# An antibody Fv against a Halogeometricum DUF7344 protein

The target was a DUF7344 domain-containing protein from Halogeometricum, and the sequence used may represent just one domain of it. The site was an acidic surface formed by helices, short strands and their connecting loops.

Target sequence: MDSYDPATLSKDEAYEFASNERRRSLIRTLIADGAQPLSRVVDEVVPDAYEESFEDSCVDARRNVRIALGHTDIPRLDAGGVVDYDYADEVVAPDDRIEELEPLV

Starting Fv: VH: QVQLQQSRAELARPGASVKMSCKASGYTNDRGRLQWVKQRPGQALEWIGYIYPKNGFTKNNQKFKDKATLTADKSSSTAYMQLSSLTSDDSAVYYCARYYRGSDYWGQGTTLTVSS VL: DIVLTQSPAILSVTPGDSVSLSCRASQSVDNKLHWYQQRSHESPRLLITYVSSLLSGIPSRFSGNGSGTDFTLNINSVETEDFGMYFCQQKNGYPYTFGGGTKLEIK

Computed backbone of the complex, before any changes:
Amino acid sequence: MDSYDPATLSKDEAYEFASNERRRSLIRTLIADGAQPLSRVVDEVVPDAYEESFEDSCVDARRNVRIALGHTDIPRLDAGGVVDYDYADEVVAPDDRIEELEPLV
Amino acid sequence: QVQLQQSRAELARPGASVKMSCKASGYTNDRGRLQWVKQRPGQALEWIGYIYPKNGFTKNNQKFKDKATLTADKSSSTAYMQLSSLTSDDSAVYYCARYYRGSDYWGQGTTLTVSS
Amino acid sequence: DIVLTQSPAILSVTPGDSVSLSCRASQSVDNKLHWYQQRSHESPRLLITYVSSLLSGIPSRFSGNGSGTDFTLNINSVETEDFGMYFCQQKNGYPYTFGGGTKLEIK
């Protein structure tokens, strides 16, 4: 914690961006695999966000994760220079600052 | 220390193609994107596009869609840009560049001269 | 394409002067505005990312401010190593674009 020093993000921004498991899972997925379709990112994030398995939660989990990523997480992280979302191609990509969050995710 | 080493200057005829390279050395992290930039003498920089070497994904400036093709070879830590159907407007210095965690890295540039 | 207009085109100063370089965008680029330096016969060098965040190793006499469409690079007490070209770049919309540059030269 005390040794964490993001290069260009403030600590407050970094902690906010990494403040929930859904965003941490998204960031980890992009660091590991690079740019990819949103649908594939959703598939990778669902197990981390909803690991406890319930029949109802499996169907709703994909929809809820897709909605949260698309309406909340991606816009916030895009504004912060962490991810880049191409609405035309529906591709989510790492942006310049994403590796600054690596210690938190 | 991290370095991007670009291939040597090229002299070409109109209508030809050239392929220039950008090799990373001293580099311990292959993540991030590698961008290519054009600069004609005494002029501003133009963004050509970028490539994610890990999976080959590219994003290109539409202006260069039929001009520049970006590729990468992960096993040699080398990225390539091929310029096709050369004209005198393609005479420029071409840079590769990468940003990582608060630091940027630029190749030394490859000068292309297209003359008849 | 988002056009970035830099002014002035040439800025002649004496070492020790403080200067401000302007970059104006044709539409909002939010905070995704970056500043580069290019000394004569050198590759470009990123100075400031996201309007005001200095890169590692960049002297604190450089600072940036602005938002939306109007941005400023400040150099407090210019040193002889600072002469050269300065470019802004936006990364808010594709294609990414650069401004035409400001040449900082010795008076």

Binder residues carry the prefix H: (heavy chain) or L: (light chain), target residues have none, and numbering is sequential along each chain. All structures and outcomes here came from computation, and none was checked by experiment. In each round, a script made substitutions in the incumbent, the best design up to that point.

## The CDR-H1 and CDR-H2 loops and the light-chain side

Round 1 combined H:G32K and H:Y52L. H:Gly32 had grazed Glu99, while H:Tyr52 lay against Ala35, Ala93 and Pro94 and hydrogen-bonded to the Pro94 backbone. The variant ranked far lower and could not be placed reliably on the target. Lysine may have been too large for the glycine's space, or leucine a poor replacement for the ring.

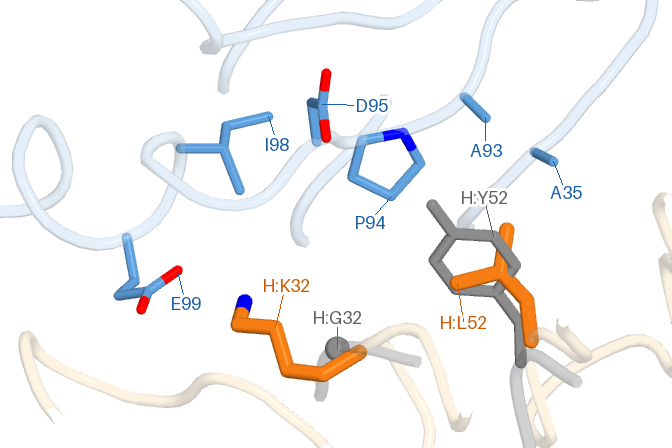
H:Y52L and H:G32K near Ala35, Pro94 and Glu99, with old side chains in gray, new ones in orange and target residues in blue. The close-ups each come from a single predicted structure, whose polar contacts are dashed; some don't hold up in repeat predictions, and the text doesn't count them.

In round 2, H:N29T changed a residue with no lasting target contact, and H:F57Y changed a ring resting on Ala35 and Val91. The pair was predicted to boost binding and became the incumbent. H:Tyr57 kept the nonpolar contacts and added a hydrogen bond to Asp89, and H:Tyr50 gained one to Asp84. H:Thr29 stayed off the target, so the new hydroxyl at H:57 was the likelier contributor.

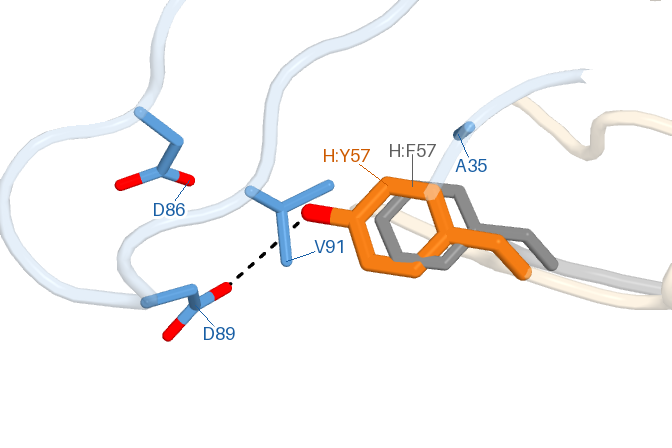
H:F57Y beside Ala35, Asp86, Asp89 and Val91.

Round 3 tested H:R31I with L:K32Y. H:Arg31 had touched Ile31 and formed a salt bridge with Glu102; L:Lys32 had touched Ala79 and held Asp78 by both side chain and backbone. This design ranked far below the incumbent. H:Ile31 met Ile31 and Glu99, and L:Tyr32 bonded to the Ala79 backbone but let go of Asp78. Removing positive charge from both sides of an acidic site may have been too costly.

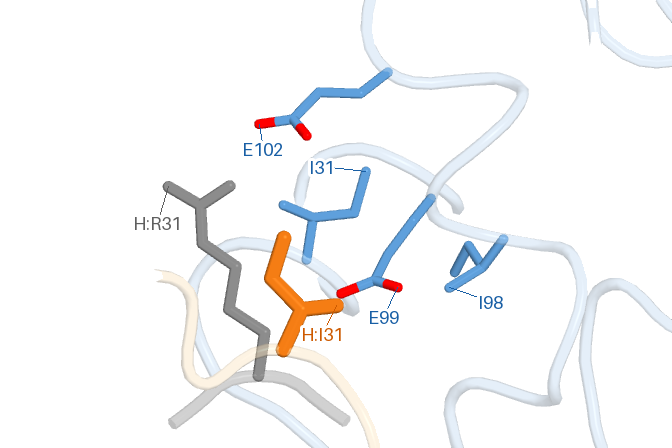
H:R31I with Ile31, Ile98, Glu99 and Glu102.

Round 4 brought H:G102T, at a glycine skimming Ala7, Thr8 and Glu100, and L:Y50R, at a ring lying on Gly81 and Arg97. Together they were predicted to diminish binding. H:Thr102 pressed against Ala7 and Thr8, while L:Arg50 turned to Asp95 and the Asp78 and Ala79 backbone. Its new salt bridge apparently did not repay the lost ring contacts, or the loss of H:Arg33's bridge to Asp96.

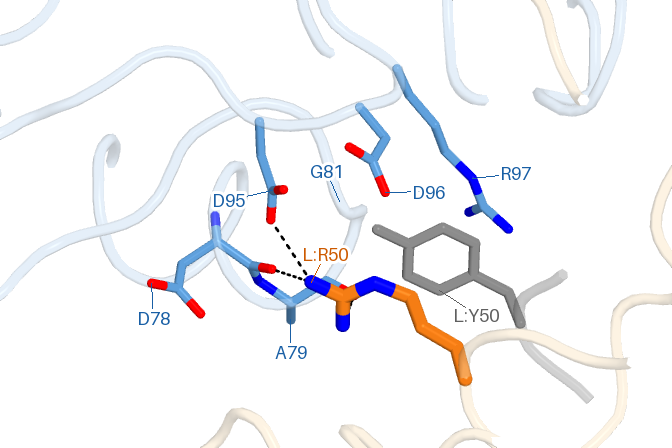
L:Y50R among Asp78, Ala79, Gly81, Asp95 and Arg97.

## The surface around the target's Ile31 and Pro94

Round 5 paired H:R31I with H:Y52I, replacing the arginine that reached Ile31 and Glu102 and the tyrosine that covered Ala35, Ala93 and Pro94. The result ranked higher and took over as incumbent. H:Ile31 lay against Ile31 and Glu99, H:Ile52 touched only Pro94, and H:Thr29 now hydrogen-bonded to Glu99. Compact nonpolar side chains seemed to suit this patch. In hindsight, L:K32Y became the main suspect in round 3.

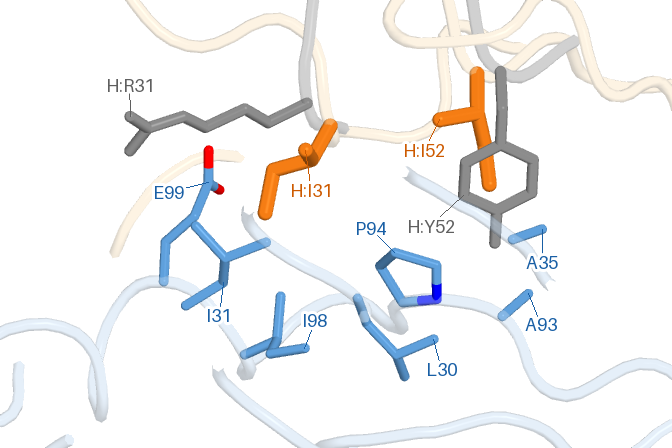
H:R31I and H:Y52I facing Ile31, Ala35, Pro94 and Glu99.

The same positions changed in round 6, through H:I31T and H:I52M, giving up the isoleucines at Ile31, Glu99 and Pro94. The design ranked lower. H:Thr31 kept Ile31 and hydrogen-bonded to Glu99, and H:Met52 reached Ala35 as well as Pro94, but H:Lys54 and H:Asn55 came away from Gly34. A less hydrophobic residue at H:31 or a longer one at H:52 may have unsettled the loops.

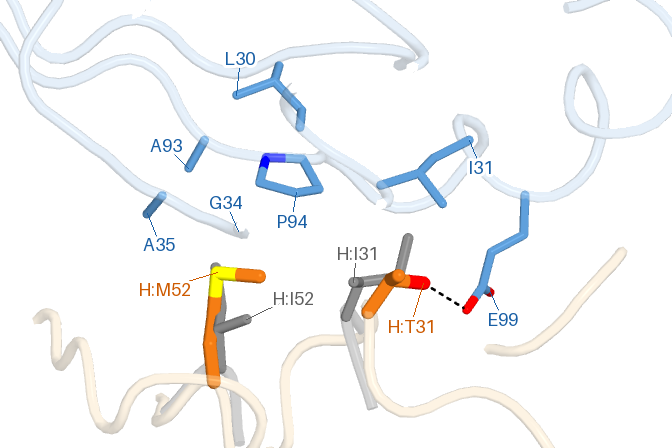
H:I31T and H:I52M near Ile31, Gly34, Ala35, Pro94 and Glu99.

## The Gly34 loop and the Glu99 helix

Round 7 introduced H:N55D and H:Y100P. H:Asn55 had touched Gly34 and bonded to the backbone of Asp33 and Ala35, and H:Tyr100 had leaned on Glu99. The substitutions were predicted to diminish binding. H:Asp55 retained only the Ala35 bond, H:Pro100 hardly reached Glu99, and H:Lys59 lost its bridge to Asp89. Aspartate lacks asparagine's side-chain hydrogen-bond donor and puts negative charge near Asp33, which probably contributed.

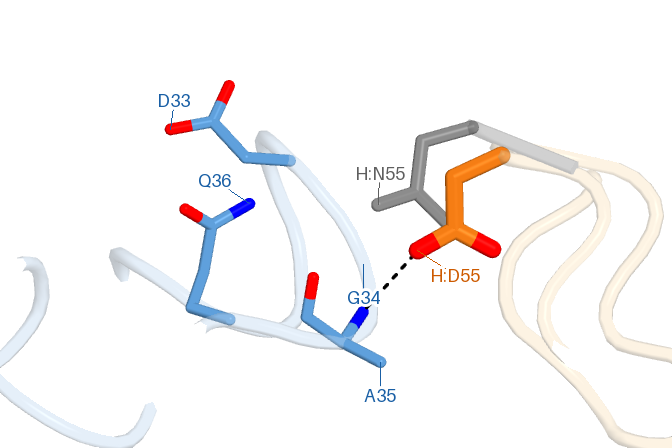
H:N55D alongside Asp33, Gly34, Ala35 and Gln36.

In round 8, H:T29S shortened the threonine bonded to Glu99, and H:Y99R replaced the tyrosine resting on Asp96. The ranking was essentially unchanged, so the incumbent stayed. H:Ser29 preserved the hydrogen bond, and H:Arg99 touched Asp96 without forming a salt bridge. Each seemed largely to repeat its predecessor's job.

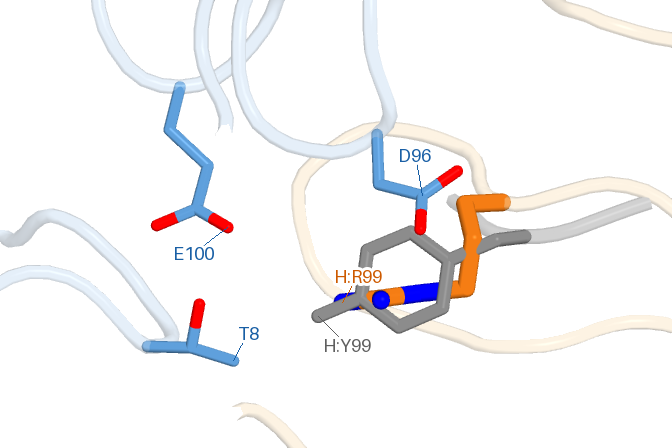
H:Y99R with Thr8, Asp96 and Glu100.

Round 9 joined H:K54F to L:Y94R. H:Lys54 had run along Ala32, Asp33 and Gly34, bonding to the Ala32 backbone, and L:Tyr94 had hydrogen-bonded to Asp84. The variant ranked about level and was not kept. H:Phe54 touched only Asp33, whereas L:Arg94 formed salt bridges with Asp84 and Asp86, so a loss and a gain may have cancelled.

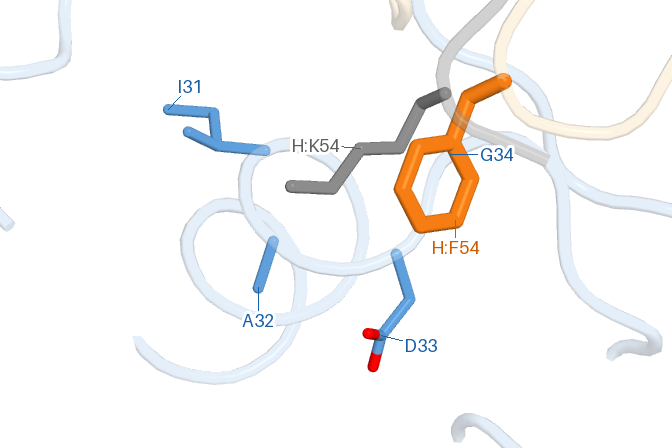
H:K54F next to Ile31, Ala32, Asp33 and Gly34.

Round 10 applied H:I52V to the isoleucine on Pro94 and H:G102F to the glycine just within reach of Ala7, Thr8 and Glu100. A lower ranking followed. H:Val52 still met Pro94, and H:Phe102 spread over Asp5, Thr8 and Glu100, but H:Arg101 lost its bond to the Asp5 backbone. Read with round 4, this suggested that CDR-H3 preferred glycine here, though neither round isolated the position.

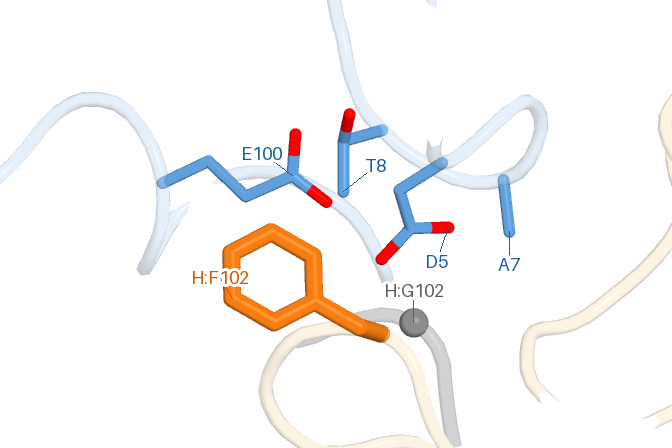
H:G102F against Asp5, Ala7, Thr8 and Glu100.

## The acidic stretch from Asp78 to Asp96 and the N-terminal loop

Round 11 made H:R33P and L:L54Y. H:Arg33 had formed a salt bridge with Asp95, and L:Leu54 had no persistent target contact. The design ranked higher and became the incumbent. H:Pro33 rested on Asp95, L:Tyr54 only brushed Thr8, and H:Tyr50 settled against Asp84 and regained a hydrogen bond to it. Proline may have stiffened CDR-H1 or made room for H:Tyr50, outweighing the lost charge.

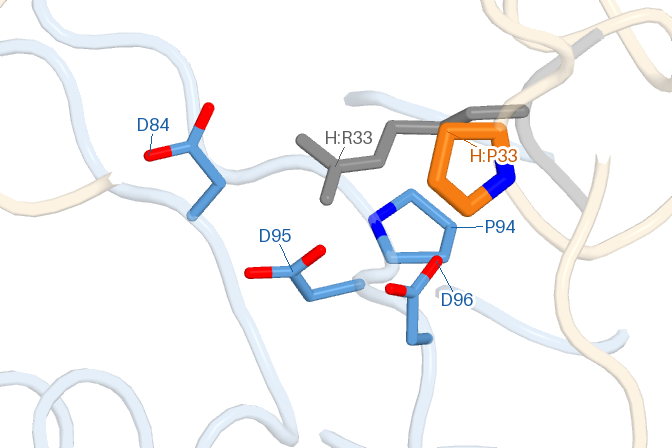
H:R33P near Asp84, Pro94, Asp95 and Asp96.

In round 12, H:K59N removed the lysine bridging Asp86 and Asp89, and L:Y50L removed the ring on Gly81 and Arg97. The pair was predicted to diminish binding sharply, and no dependable complex emerged. Asparagine is short and neutral, and leucine lacks a flat aromatic face, so either could have cost the Fv an anchor.

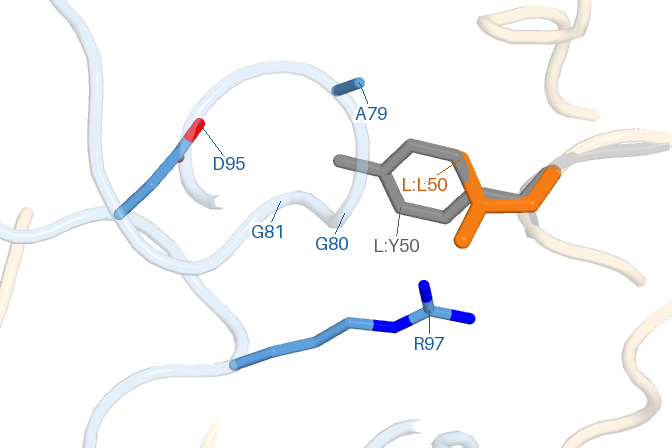
L:Y50L, overlaid on the incumbent's pose, with Ala79, Gly81, Asp95 and Arg97.

Round 13 tried H:Y100W, at the tyrosine against Glu99, and L:S53L, at a serine hydrogen-bonded to Arg97. Predicted binding hardly moved, and the incumbent remained. H:Trp100 hydrogen-bonded to Glu99, L:Leu53 met Asp5 and Ala7, and L:Tyr54 engaged Tyr4 and Asp5. Meanwhile H:Tyr99 withdrew from Thr8 and Glu100, suggesting an even trade of contacts.

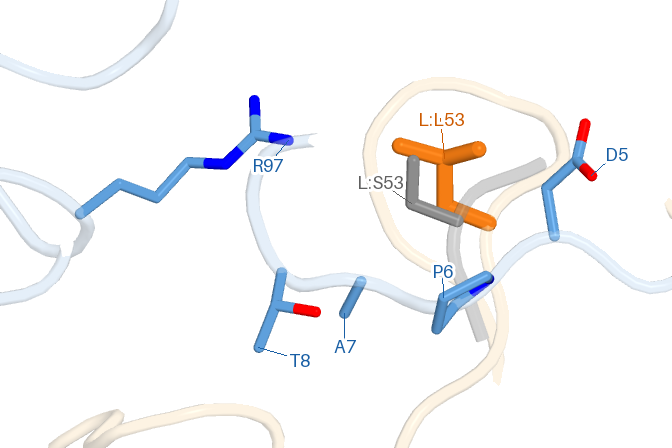
L:S53L beside Asp5, Pro6, Ala7, Thr8 and Arg97.

Round 14 combined H:Y100S with L:K32W, replacing the ring on Glu99 and the lysine that held Asp78 and touched Ala79. The variant ranked far lower, with its position on the target uncertain. As in round 3, an aromatic residue had displaced the charge facing Asp78, a plausible common cause, although shrinking H:100 may also have hurt.

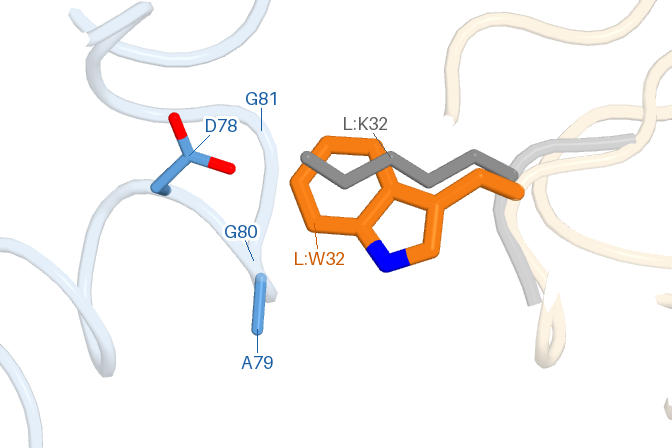
L:K32W, superimposed on the incumbent's pose, near Asp78, Ala79, Gly80 and Gly81.

For round 15, H:Y57D altered the ring covering Ala35, Val91 and Ala93, and L:K91R altered the lysine paired with Asp96. A steep drop in the ranking followed, and the binding geometry could not be predicted with confidence. Arginine conserved the charge, whereas aspartate removed a nonpolar face and added negative charge near Asp89, making H:Y57D the likelier cause.

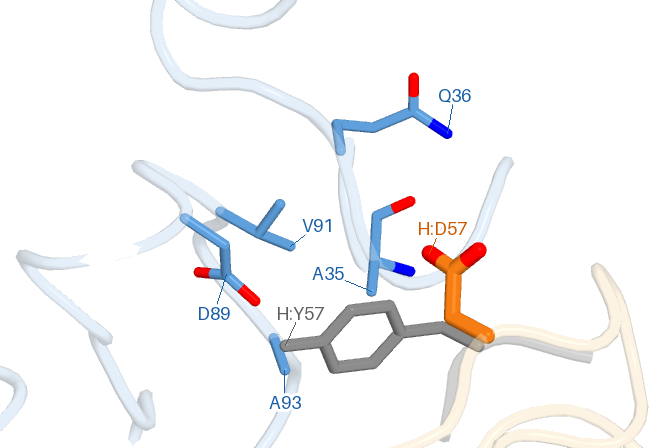
H:Y57D, mapped onto the incumbent's pose, with Ala35, Asp89, Val91 and Ala93.

## CDR-H3 and its neighbours

Round 16 tested H:R101K and L:Y54H. H:Arg101 had touched Glu100 and bonded to the backbone of Asp5 and Glu99, while L:Tyr54 had grazed Thr8. The two designs ranked about equally, leaving the incumbent in place. H:Lys101 lay along Glu99 and formed a salt bridge with Glu102, and L:His54 stayed at the margin. Either basic residue seemed able to find partners here.

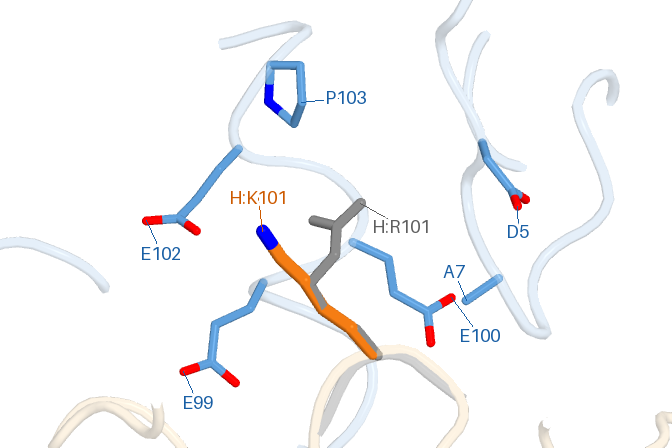
H:R101K among Asp5, Glu99, Glu100 and Glu102.

Round 17 made H:G32D and H:Y99I. H:Gly32 had sat at the edge of Glu99, and H:Tyr99 had spanned Thr8, Asp96, Arg97 and Glu100, hydrogen-bonding to Thr8 and Glu100. These substitutions were predicted to diminish binding. H:Asp32 brought a like charge up against Glu99, and H:Ile99 reached only Asp96. Repulsion was the stronger suspect, since rounds 8 and 13 had tolerated changes in the side chain or contacts of H:99.

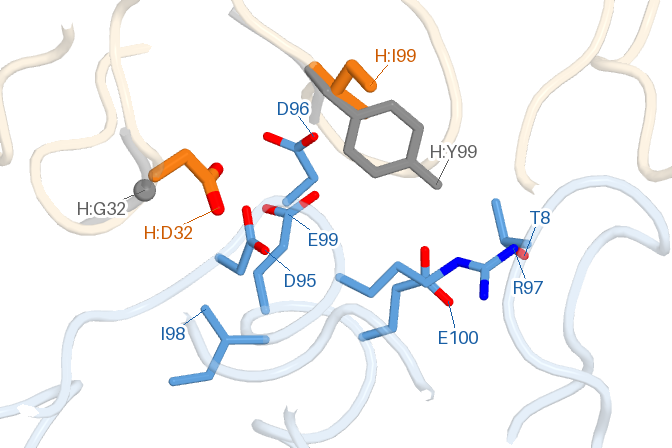
H:Y99I and H:G32D with Thr8, Asp96, Arg97, Glu99 and Glu100.

## What the target wants from a binder

The best design was the one from round 11, which ranked far higher than the start and had a confidently predicted interface. It carried H:N29T, H:R31I, H:R33P, H:Y52I, H:F57Y and L:L54Y.

Final Fv: VH: QVQLQQSRAELARPGASVKMSCKASGYTTDIGPLQWVKQRPGQALEWIGYIIPKNGYTKNNQKFKDKATLTADKSSSTAYMQLSSLTSDDSAVYYCARYYRGSDYWGQGTTLTVSS VL: DIVLTQSPAILSVTPGDSVSLSCRASQSVDNKLHWYQQRSHESPRLLITYVSSYLSGIPSRFSGNGSGTDFTLNINSVETEDFGMYFCQQKNGYPYTFGGGTKLEIK

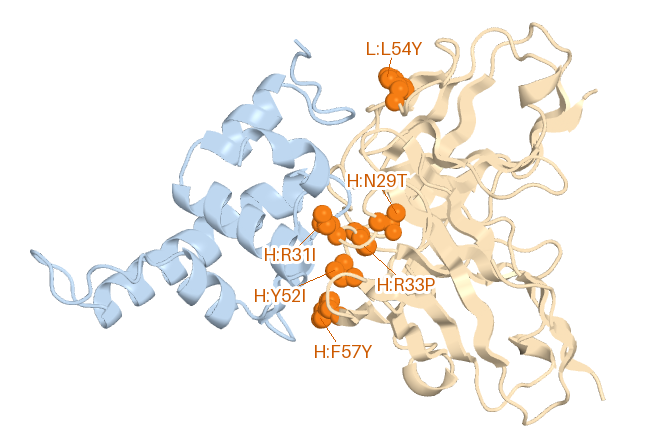
The whole final complex, with the target in pale blue, the binder in pale orange and side chains that differ from the start as orange spheres.

Because substitutions came in pairs, preferences at single positions remained inferences. The predictions favored lysines at L:32 for Asp78, H:59 for Asp86 and Asp89, and L:91 for Asp96. They also favored tyrosines at H:57 over Ala35, Val91 and Ala93, at L:50 over Gly81 and Arg97, and at H:50 against Asp84. Compact nonpolar residues suited the surface around Ile31, Pro94 and Asp95, with isoleucine at H:31 and H:52 and proline at H:33.

H:Asn55 supplied backbone recognition at the Gly34 loop. Along the Glu99 helix, the models accepted tyrosine or arginine at H:99, a large aromatic at H:100 and either arginine or lysine at H:101.

The predictions argued against aspartate at H:32, H:55 or H:57, against an aromatic at L:32, and against replacing the glycines at H:32 and H:102. Acidic as the site was, added positive charge brought no clear predicted gain, and the best design had shed the arginines at H:31 and H:33.